# An antibody Fv against a phage tail assembly chaperone

The target, phage tail assembly chaperone protein E (or 41 or 14): MAYQIEVKQIKPFPVAEFEVTVSGKTQTTHIVSLEESYFKKLTEGRITAEKLVYLSFEFLLDREPNTSILKRFNLREINHYFPEYENEIVTMF

The starting Fv: VH: EVQLVQSGGGLVQPGRSLRLSCTASGFKFSFYIMSWVRQAPGKGLEWVGFIRSKALDYTTEYAASVKGRFTISRDDSKSIAYLQMNSLKTEDTAVYYCTRGGGIPTYWGQGTLVTVSS VL: DVVMTQSPLSLPVTPGEPASISCRSSQSLLRFDGKAYLDWYLQKPGQSPQLLIYLTSKRYSGVPDRFSGSGSGTDFTLKISRVEAEDVGVYYCMQSTYNFRLTFGPGTKVDIK

Co-folded model of the target and the binder:
Amino acid sequence: MAYQIEVKQIKPFPVAEFEVTVSGKTQTTHIVSLEESYFKKLTEGRITAEKLVYLSFEFLLDREPNTSILKRFNLREINHYFPEYENEIVTMF
Amino acid sequence: EVQLVQSGGGLVQPGRSLRLSCTASGFKFSFYIMSWVRQAPGKGLEWVGFIRSKALDYTTEYAASVKGRFTISRDDSKSIAYLQMNSLKTEDTAVYYCTRGGGIPTYWGQGTLVTVSS
Amino acid sequence: DVVMTQSPLSLPVTPGEPASISCRSSQSLLRFDGKAYLDWYLQKPGQSPQLLIYLTSKRYSGVPDRFSGSGSGTDFTLKISRVEAEDVGVYYCMQSTYNFRLTFGPGTKVDIK
Repeated sequence: MAYQIEVKQIKPFPVAEFEVTVSGKTQTTHIVSLEESYFKKLTEGRITAEKLVYLSFEFLLDREPNTSILKRFNLREINHYFPEYENEIVTMF
Repeated sequence: EVQLVQSGGGLVQPGRSLRLSCTASGFKFSFYIMSWVRQAPGKGLEWVGFIRSKALDYTTEYAASVKGRFTISRDDSKSIAYLQMNSLKTEDTAVYYCTRGGGIPTYWGQGTLVTVSS
Repeated sequence: DVVMTQSPLSLPVTPGEPASISCRSSQSLLRFDGKAYLDWYLQKPGQSPQLLIYLTSKRYSGVPDRFSGSGSGTDFTLKISRVEAEDVGVYYCMQSTYNFRLTFGPGTKVDIK
């Protein structure tokens, strides 16, 4: 299934928030929080926070439909559900 | 089940060209970096290069030994990664593997032998 | 450029005995997350490489617990607690810390005496 992902930052650091809209069979909207320390840990300044959130949704959508993604979560929680996340995400940029 | 099935190898003369194909199934191909790694006969593994996903504008990186001669491309609609090899040299003789992922190649194709010889 | 070395390059083994392979990098493999991006692969005769250990010490899915990895920064070890006949092949360490440019060690050929 092809998905369209739109990411919009709605709150700034130090705890940023992003509104993520995923359009597929149905449309879902998600609020993702991201701490500046976690962003720097993963990206080392190589991509923007919006791009990190975007790539993280590509990671999730490869594993589950958008209707199974939590409506609100902190980005660091992905690694609790998918232990390979931190290793894979850093290879996507 | 993730699969990477390779094709396109063979015997070619130095200076000629060859294109390798890597057909992916069992995952959303368009989300992943695809990499190529080669192994000369009796030698170790050597990274060749990779191509990033559409989200990162399909940018590529190459090892110095092949830069300018090899081009990695992809067709996300067909789930195929390509390695175009131009100006082949005898030292390019190797088994070529496609892999999924840039940093941790977890799934590998079966390998395709390329022999460059007069 | 990161240089990876392995010791020994050839390792004759007796089934049932332990084996140990060393890998050294010319630069620290730690990223800002505090993890060393050092992986181990086994290439059995006639096969494609397969992942054994990632992030220094994590066993990949389906890898027997007789395989373990350890290390810090620049010095890494793969251990096999009891070698089995199916463990024959060439073992490669690999780093992925620096800009997705993968660097493999030269390999350690493990074979039955």

The site was largely helical. It combined hydrophobic Val90, Met92 and Phe93 with acidic Glu44, Glu58, Asp62 and Glu88 and basic Lys41, Arg46 and Lys51.

Binder residues are marked HC (heavy chain) or LC (light chain), and unmarked residues are the target's. Numbering is sequential along each chain. All structures and binding effects were computed, and none was measured.

## Trial 1: HC Tyr32Arg, HC Arg100Asn

In the starting design, HC Tyr32 hydrogen-bonded to Asp62 and HC Arg100 formed a salt bridge with Glu88. The model suggested that substituting both left affinity far higher, and the variant became the working design.

HC Arg32 only grazed Met92, and HC Asn100 made no lasting contact. The binder shifted, however, pairing HC Asp57 with Lys51 and bringing HC Ala55 against Leu55. The gain may have come from this repositioning.

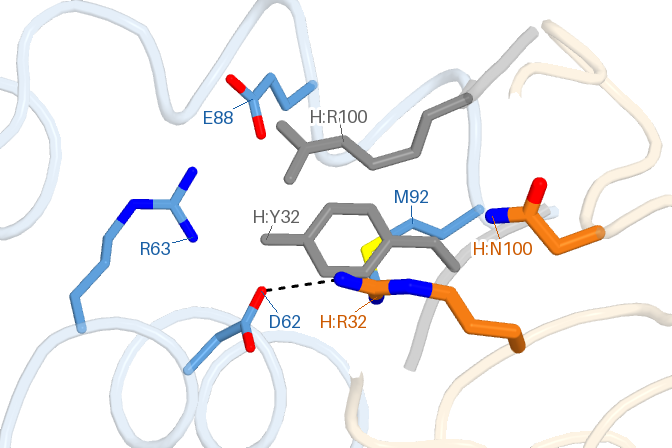
HC Tyr32Arg and HC Arg100Asn, with old side chains gray, new ones orange, and target Asp62, Glu88 and Met92 blue. Only one of the repeated predictions is pictured each time, with dashes for its possible hydrogen bonds; the text goes by what most predictions agree on, which may be fewer bonds.

## Trial 2: HC Ile33Pro, LC Phe32Ser

HC Ile33 had no stable partner, while LC Phe32 lay against Thr43, Glu44, Arg46, Val90 and Phe93. This pair of substitutions tended to worsen predicted binding and was dropped.

HC Pro33 met Met92 and LC Ser32 hydrogen-bonded to Glu44, but the binder moved and LC Arg31 lost its bonds to the target backbone. The new contacts apparently did not repay those bonds and the ring's broad packing.

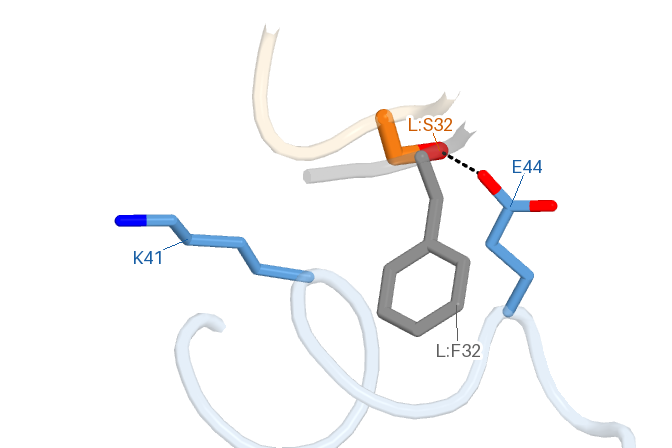
LC Phe32Ser beside Lys41 and Glu44, with the earlier binder superimposed on the new pose.

## Trial 3: HC Lys28Thr, HC Asn100Arg, LC Phe32Ser

HC Lys28 rested on Asp62, HC Asn100 was unengaged, and LC Phe32 covered its broad patch. Predicted binding after these substitutions was better than that of the working design, and all three were carried forward.

HC Thr28 hydrogen-bonded to Asp62 and LC Ser32 to Glu44, while HC Arg100 found no partner. In the shifted pose, HC Arg32 formed a salt bridge with Glu88 and a hydrogen bond to Thr91. Matching hydroxyls and a cation to the target's carboxylates plausibly helped.

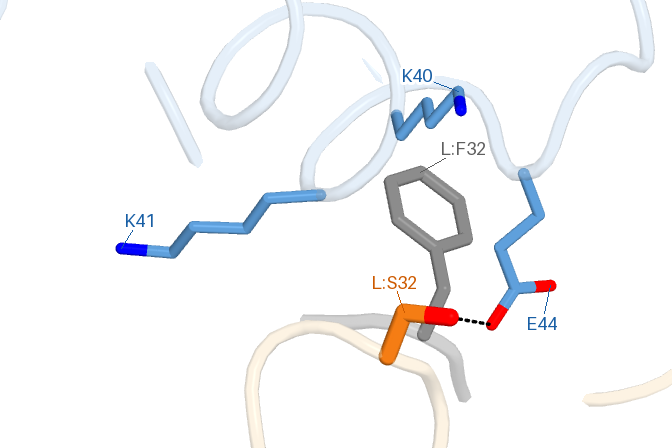
LC Phe32Ser near Lys40, Lys41 and Glu44, with the earlier binder superimposed on the new pose.

## Trial 4: HC Arg32Tyr, HC Pro105Lys, LC Tyr37Phe

HC Arg32 held Glu88 and Thr91, LC Tyr37 lay on Val90, and HC Pro105 had no regular contact. The model suggested that the substitutions left affinity far lower.

HC Tyr32 bonded to Asp62 instead, LC Phe37 merely brushed Glu44, and HC Lys105 stayed free. Losing both the salt bridge and the Val90 packing was the likely cost.

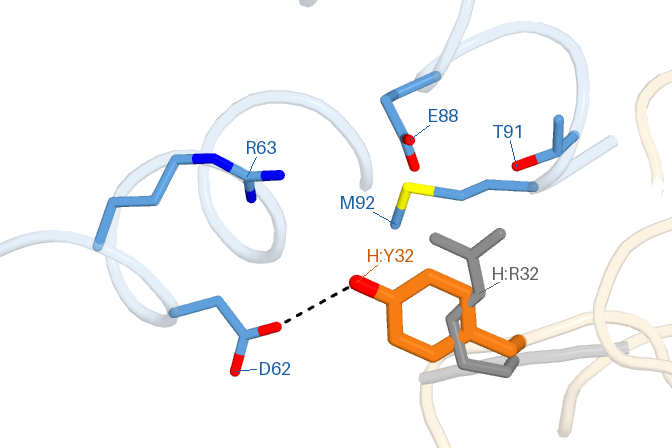
HC Arg32Tyr among Asp62, Glu88 and Thr91.

## Trial 5: HC Arg32Tyr, HC Pro105Lys, LC Phe100Gly

Of the residues replaced, only HC Arg32 consistently touched the target. The combination tended to worsen modelled binding.

HC Tyr32 again bonded to Asp62, while the other two positions remained unengaged. A neutral hydrogen bond was probably a poor exchange for the Glu88 ion pair.

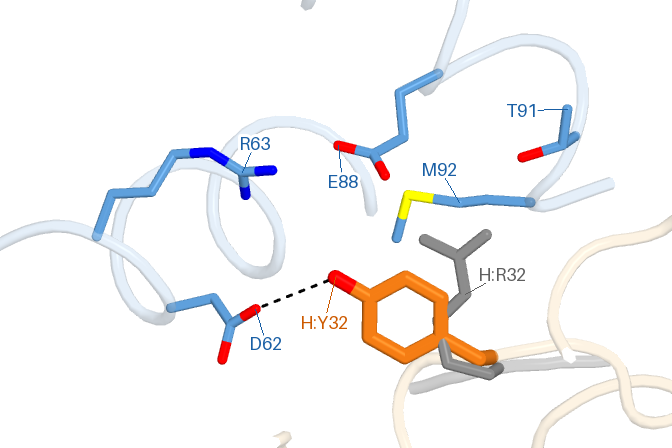
HC Arg32Tyr with Asp62, Arg63 and Glu88.

## Trial 6: HC Arg32Tyr, HC Pro105Lys, LC Leu30Val

The arginine paired with Glu88 was replaced alongside HC Pro105 and LC Leu30, neither a contact residue. Computed binding was worse than that of the working design.

This time HC Tyr32 leaned on Met92. A new bond from the HC Gly103 backbone to Thr91 seemingly did not offset losing the salt bridge and the bond between LC Thr97 and Arg46.

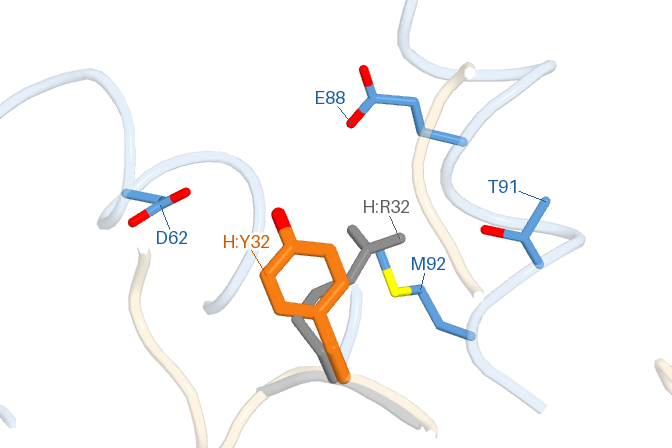
HC Arg32Tyr near Glu88, Thr91 and Met92.

## Trial 7: HC Arg32Tyr, LC Tyr37Phe, LC Thr56Val

HC Arg32 engaged Glu88 and Thr91, LC Tyr37 touched Val90, and LC Thr56 had no partner. The model put affinity far lower after the substitutions.

The variant could not be placed reliably, so no contacts were available to explain the drop.

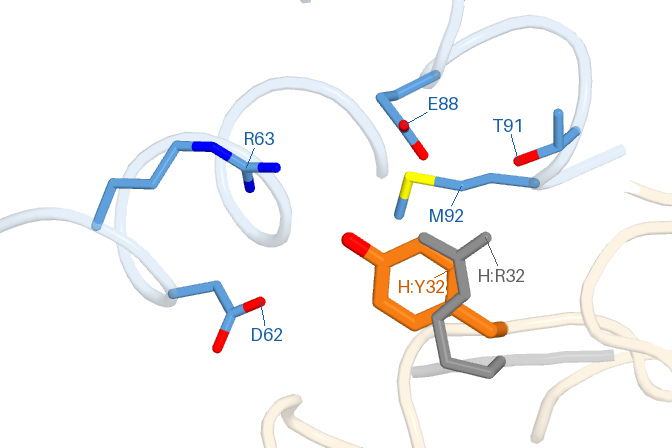
HC Arg32Tyr with Asp62, Glu88 and Thr91.

## Trial 8: HC Arg32Tyr, LC Tyr37Phe

The same partners of Glu88 and Val90 were substituted, now with LC Thr56 intact. The pair greatly worsened predicted binding.

Again no dependable pose emerged. LC Thr56Val was thus unnecessary for a large loss, although the shares of the other two substitutions remained unresolved.

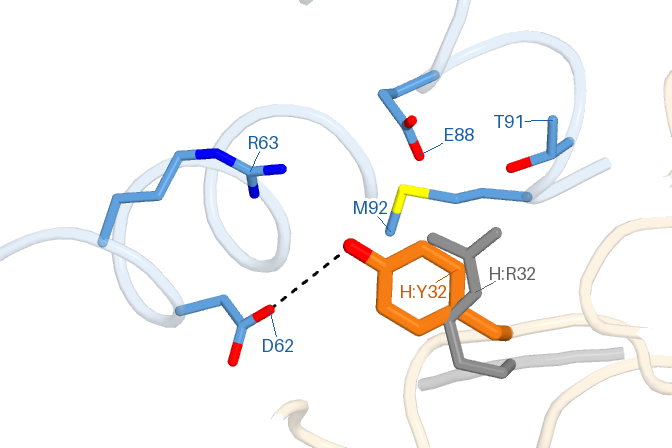
HC Arg32Tyr with Arg63, Glu88 and Met92.

## Trial 9: HC Gly102His, LC Arg31Ser, LC Leu55Glu

HC Gly102 skimmed Thr91, LC Arg31 lay against Glu44 near the like-charged Arg46, and LC Leu55 rested on Asn87. Expected binding after substitution was far worse than that of the working design.

The pose was uncertain. Crowding by histidine, or a less favorable charge near the acidic residues, could only be conjectured.

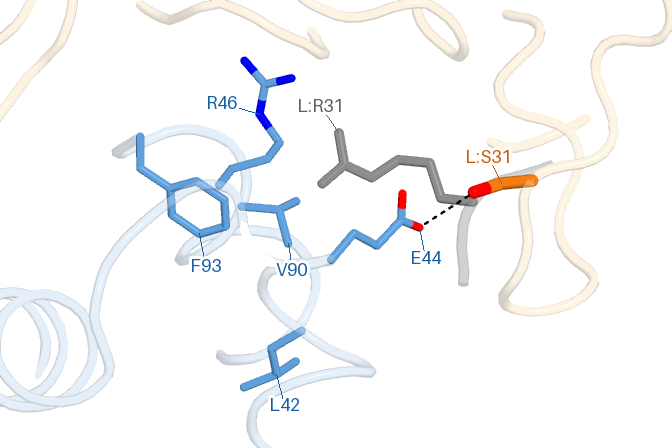
LC Arg31Ser with Glu44, Arg46 and Val90.

## Trial 10: HC Phe31Arg, HC Arg32Leu, LC Leu55Ser

HC Phe31 lay across Glu58 and Asp62, HC Arg32 paired with Glu88, and LC Leu55 touched Asn87. The model suggested that replacing them left affinity far lower.

No trustworthy structure resulted. Moving the positive charge one position earlier apparently could not compensate for the side chains removed.

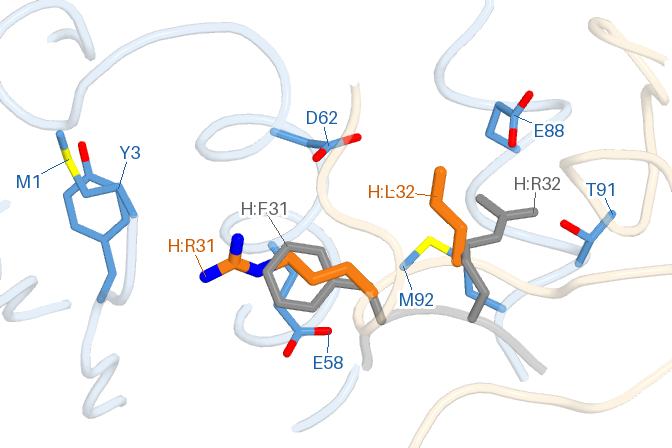
HC Phe31Arg and HC Arg32Leu with Glu58, Asp62 and Glu88.

## Trial 11: HC Phe31Tyr, LC Ser32Phe

HC Phe31 covered Glu58 and Asp62, while LC Ser32 touched Lys41 and bonded to Glu44. These substitutions tended to leave predicted binding alone, and the working design was retained.

HC Tyr31 preserved the ring's packing. LC Phe32 lost the hydroxyl's bond to Glu44 but kept the backbone one. Both positions seemed to preserve enough of their contacts, though opposing effects could have cancelled.

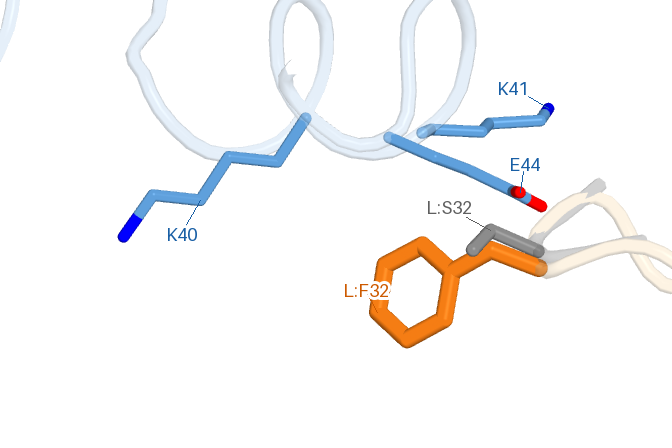
LC Ser32Phe beside Lys40, Lys41 and Glu44.

## Trial 12: HC Phe31Val, HC Ile33Tyr, LC Thr97Val

HC Phe31 sat on Glu58 and Asp62, HC Ile33 touched Met92 and Phe93, and the LC Thr97 backbone bonded to Arg46. The variant's modelled binding was far worse than that of the working design.

Its placement was unresolved. Valine may have been too short to replace the ring, or tyrosine too bulky beside Met92.

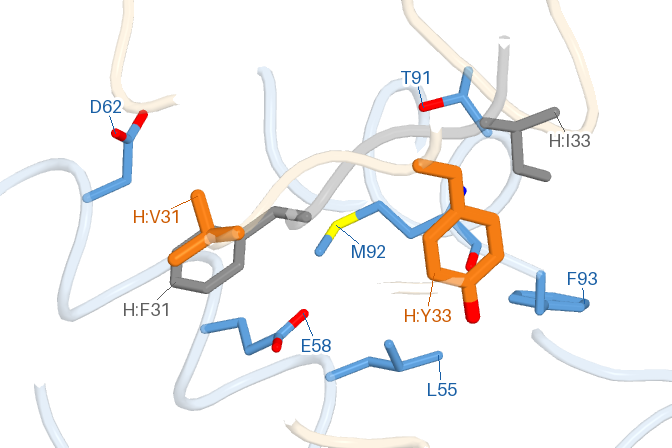
HC Phe31Val and HC Ile33Tyr with Glu58, Asp62, Met92 and Phe93.

## Trial 13: HC Arg32Tyr, HC Thr106Ser

HC Arg32 bonded to Glu88 and Thr91, whereas HC Thr106 had no persistent contact. The model indicated much lower affinity after both were replaced.

HC Tyr32 scarcely reached Asp62 and Glu88, HC Ser106 stayed unengaged, and LC Thr97 released Arg46. With so mild a second substitution, the missing arginine was the likelier cause.

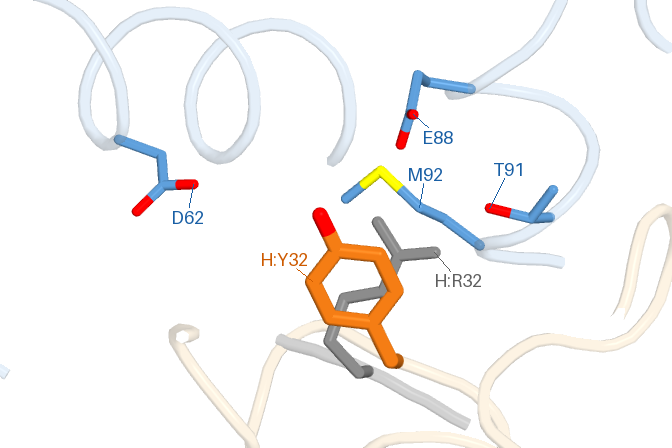
HC Arg32Tyr near Asp62, Glu88 and Thr91.

## Trial 14: HC Phe31Asn, LC Arg31Tyr, LC Leu55Thr

HC Phe31 contacted Glu58 and Asp62, LC Arg31 met Glu44, and LC Leu55 met Asn87. Substituting all three sharply worsened computed binding.

Without a credible pose, reduced packing by the smaller asparagine and threonine was only one possible explanation.

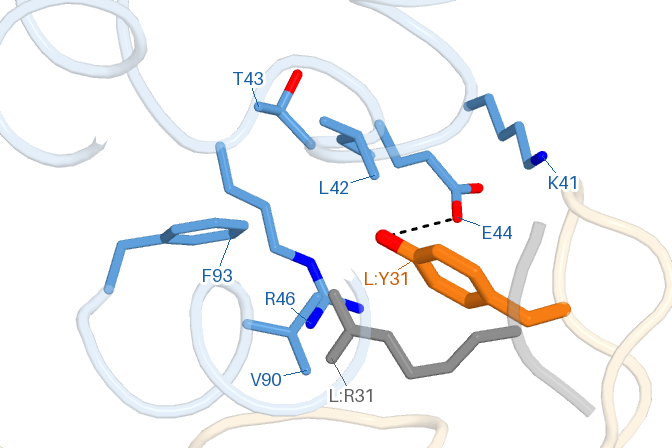
LC Arg31Tyr with Glu44, Arg46 and Phe93.

## Trial 15: HC Phe31Leu, LC Phe100Tyr

HC Phe31 rested on Glu58 and Asp62, while LC Phe100 had no settled contact. Predicted binding after the substitutions was far below that of the working design.

The geometry was again uncertain. Since leucine is also hydrophobic, a flat ring may have mattered at HC 31, although the added hydroxyl at LC 100 could not be excluded as a cause.

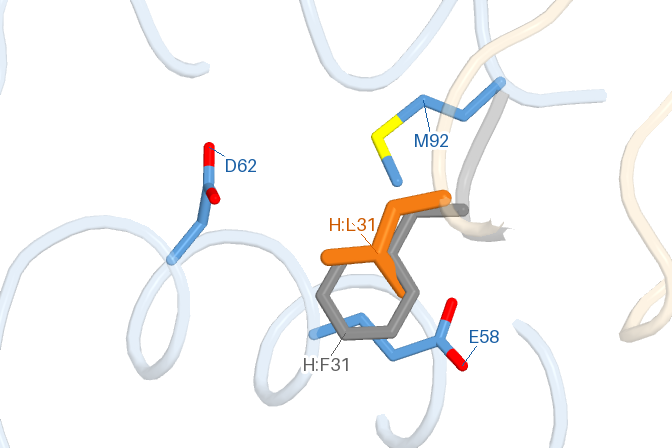
HC Phe31Leu with Glu58, Asp62 and Met92.

## Trial 16: HC Phe31Ile, LC Arg31Ser, LC Ser32Tyr

HC Phe31 spanned Glu58 and Asp62, and both LC residues touched Glu44. The model suggested that these substitutions left affinity far lower.

No reliable arrangement was found, perhaps because two separate contact regions were disturbed at once.

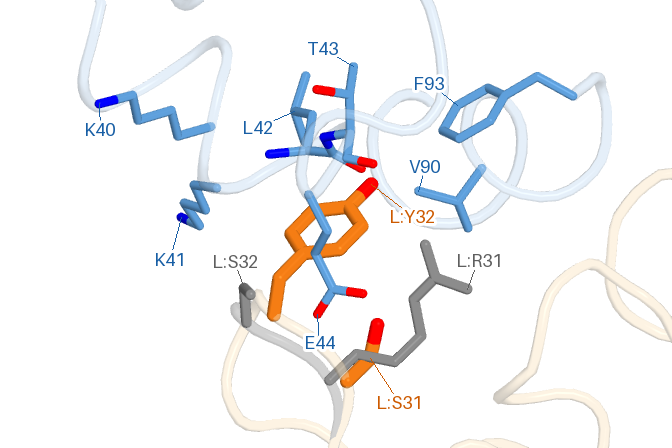
LC Ser32Tyr and LC Arg31Ser near Lys41, Glu44 and Val90, with the variant superimposed on the earlier pose.

## Trial 17: HC Ile33Pro, HC Pro105Lys, HC Thr106Ser

HC Ile33 lay against Met92 and Phe93, while HC Pro105 and HC Thr106 lacked stable contacts. This combination tended to improve predicted binding and was kept.

The new side chains touched the target lightly at most. HC Arg32 traded its Thr91 bond for packing on Met92, the HC Gly103 backbone bonded to Thr91, and LC Arg31 reached Val90. Adding one proline and removing another may have adjusted the loops. Each substitution had also appeared in a poorer variant, so context probably mattered.

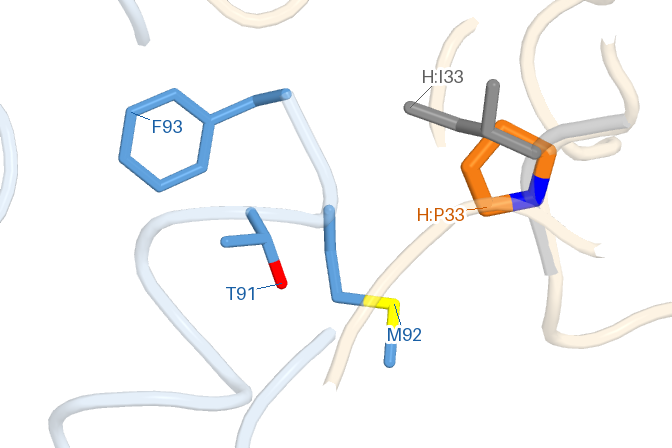
HC Ile33Pro beside Thr91, Met92 and Phe93.

## The resulting design

Trial 17 gave the best design, predicted to bind far better than the starting Fv. It carried HC Lys28Thr, HC Tyr32Arg, HC Ile33Pro, HC Pro105Lys, HC Thr106Ser and LC Phe32Ser.

Its sequence: VH: EVQLVQSGGGLVQPGRSLRLSCTASGFTFSFRPMSWVRQAPGKGLEWVGFIRSKALDYTTEYAASVKGRFTISRDDSKSIAYLQMNSLKTEDTAVYYCTRGGGIKSYWGQGTLVTVSS VL: DVVMTQSPLSLPVTPGEPASISCRSSQSLLRSDGKAYLDWYLQKPGQSPQLLIYLTSKRYSGVPDRFSGSGSGTDFTLKISRVEAEDVGVYYCMQSTYNFRLTFGPGTKVDIK

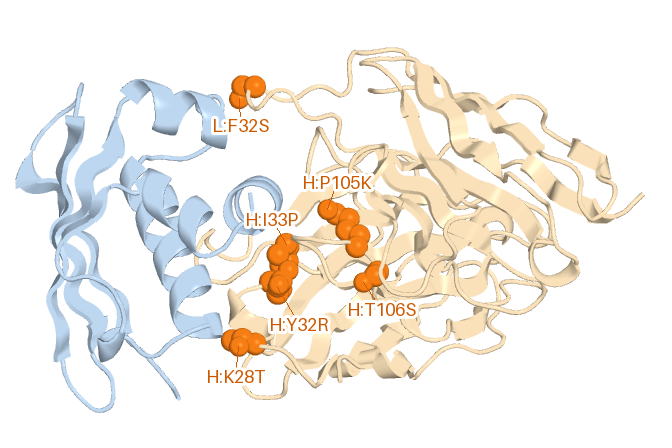
The final complex, with the target pale blue, the binder pale orange, and side chains differing from the start as orange spheres.

## What the target wants from a binder

No substitution was tested alone, so these preferences are inferences. The predictions favored arginine at HC 32 facing Glu88, an aromatic ring at HC 31 over Glu58 and Asp62, and a small hydrogen-bond donor at HC 28 for Asp62. They also favored tyrosine at LC 37 against Val90 and leucine at LC 55 against Asn87. LC 32 accepted serine or phenylalanine, both able to bond to Glu44 through the backbone. Further support came from HC Asp57 pairing with Lys51, and from HC Leu56 and LC Asn99 packing against Phe93.

The predictions disfavored every combination that restored HC Tyr32, put a nonaromatic residue at HC 31, removed the LC Tyr37 hydroxyl, or replaced LC Leu55. The same held for replacing LC Arg31, despite its closeness to the like-charged Arg46.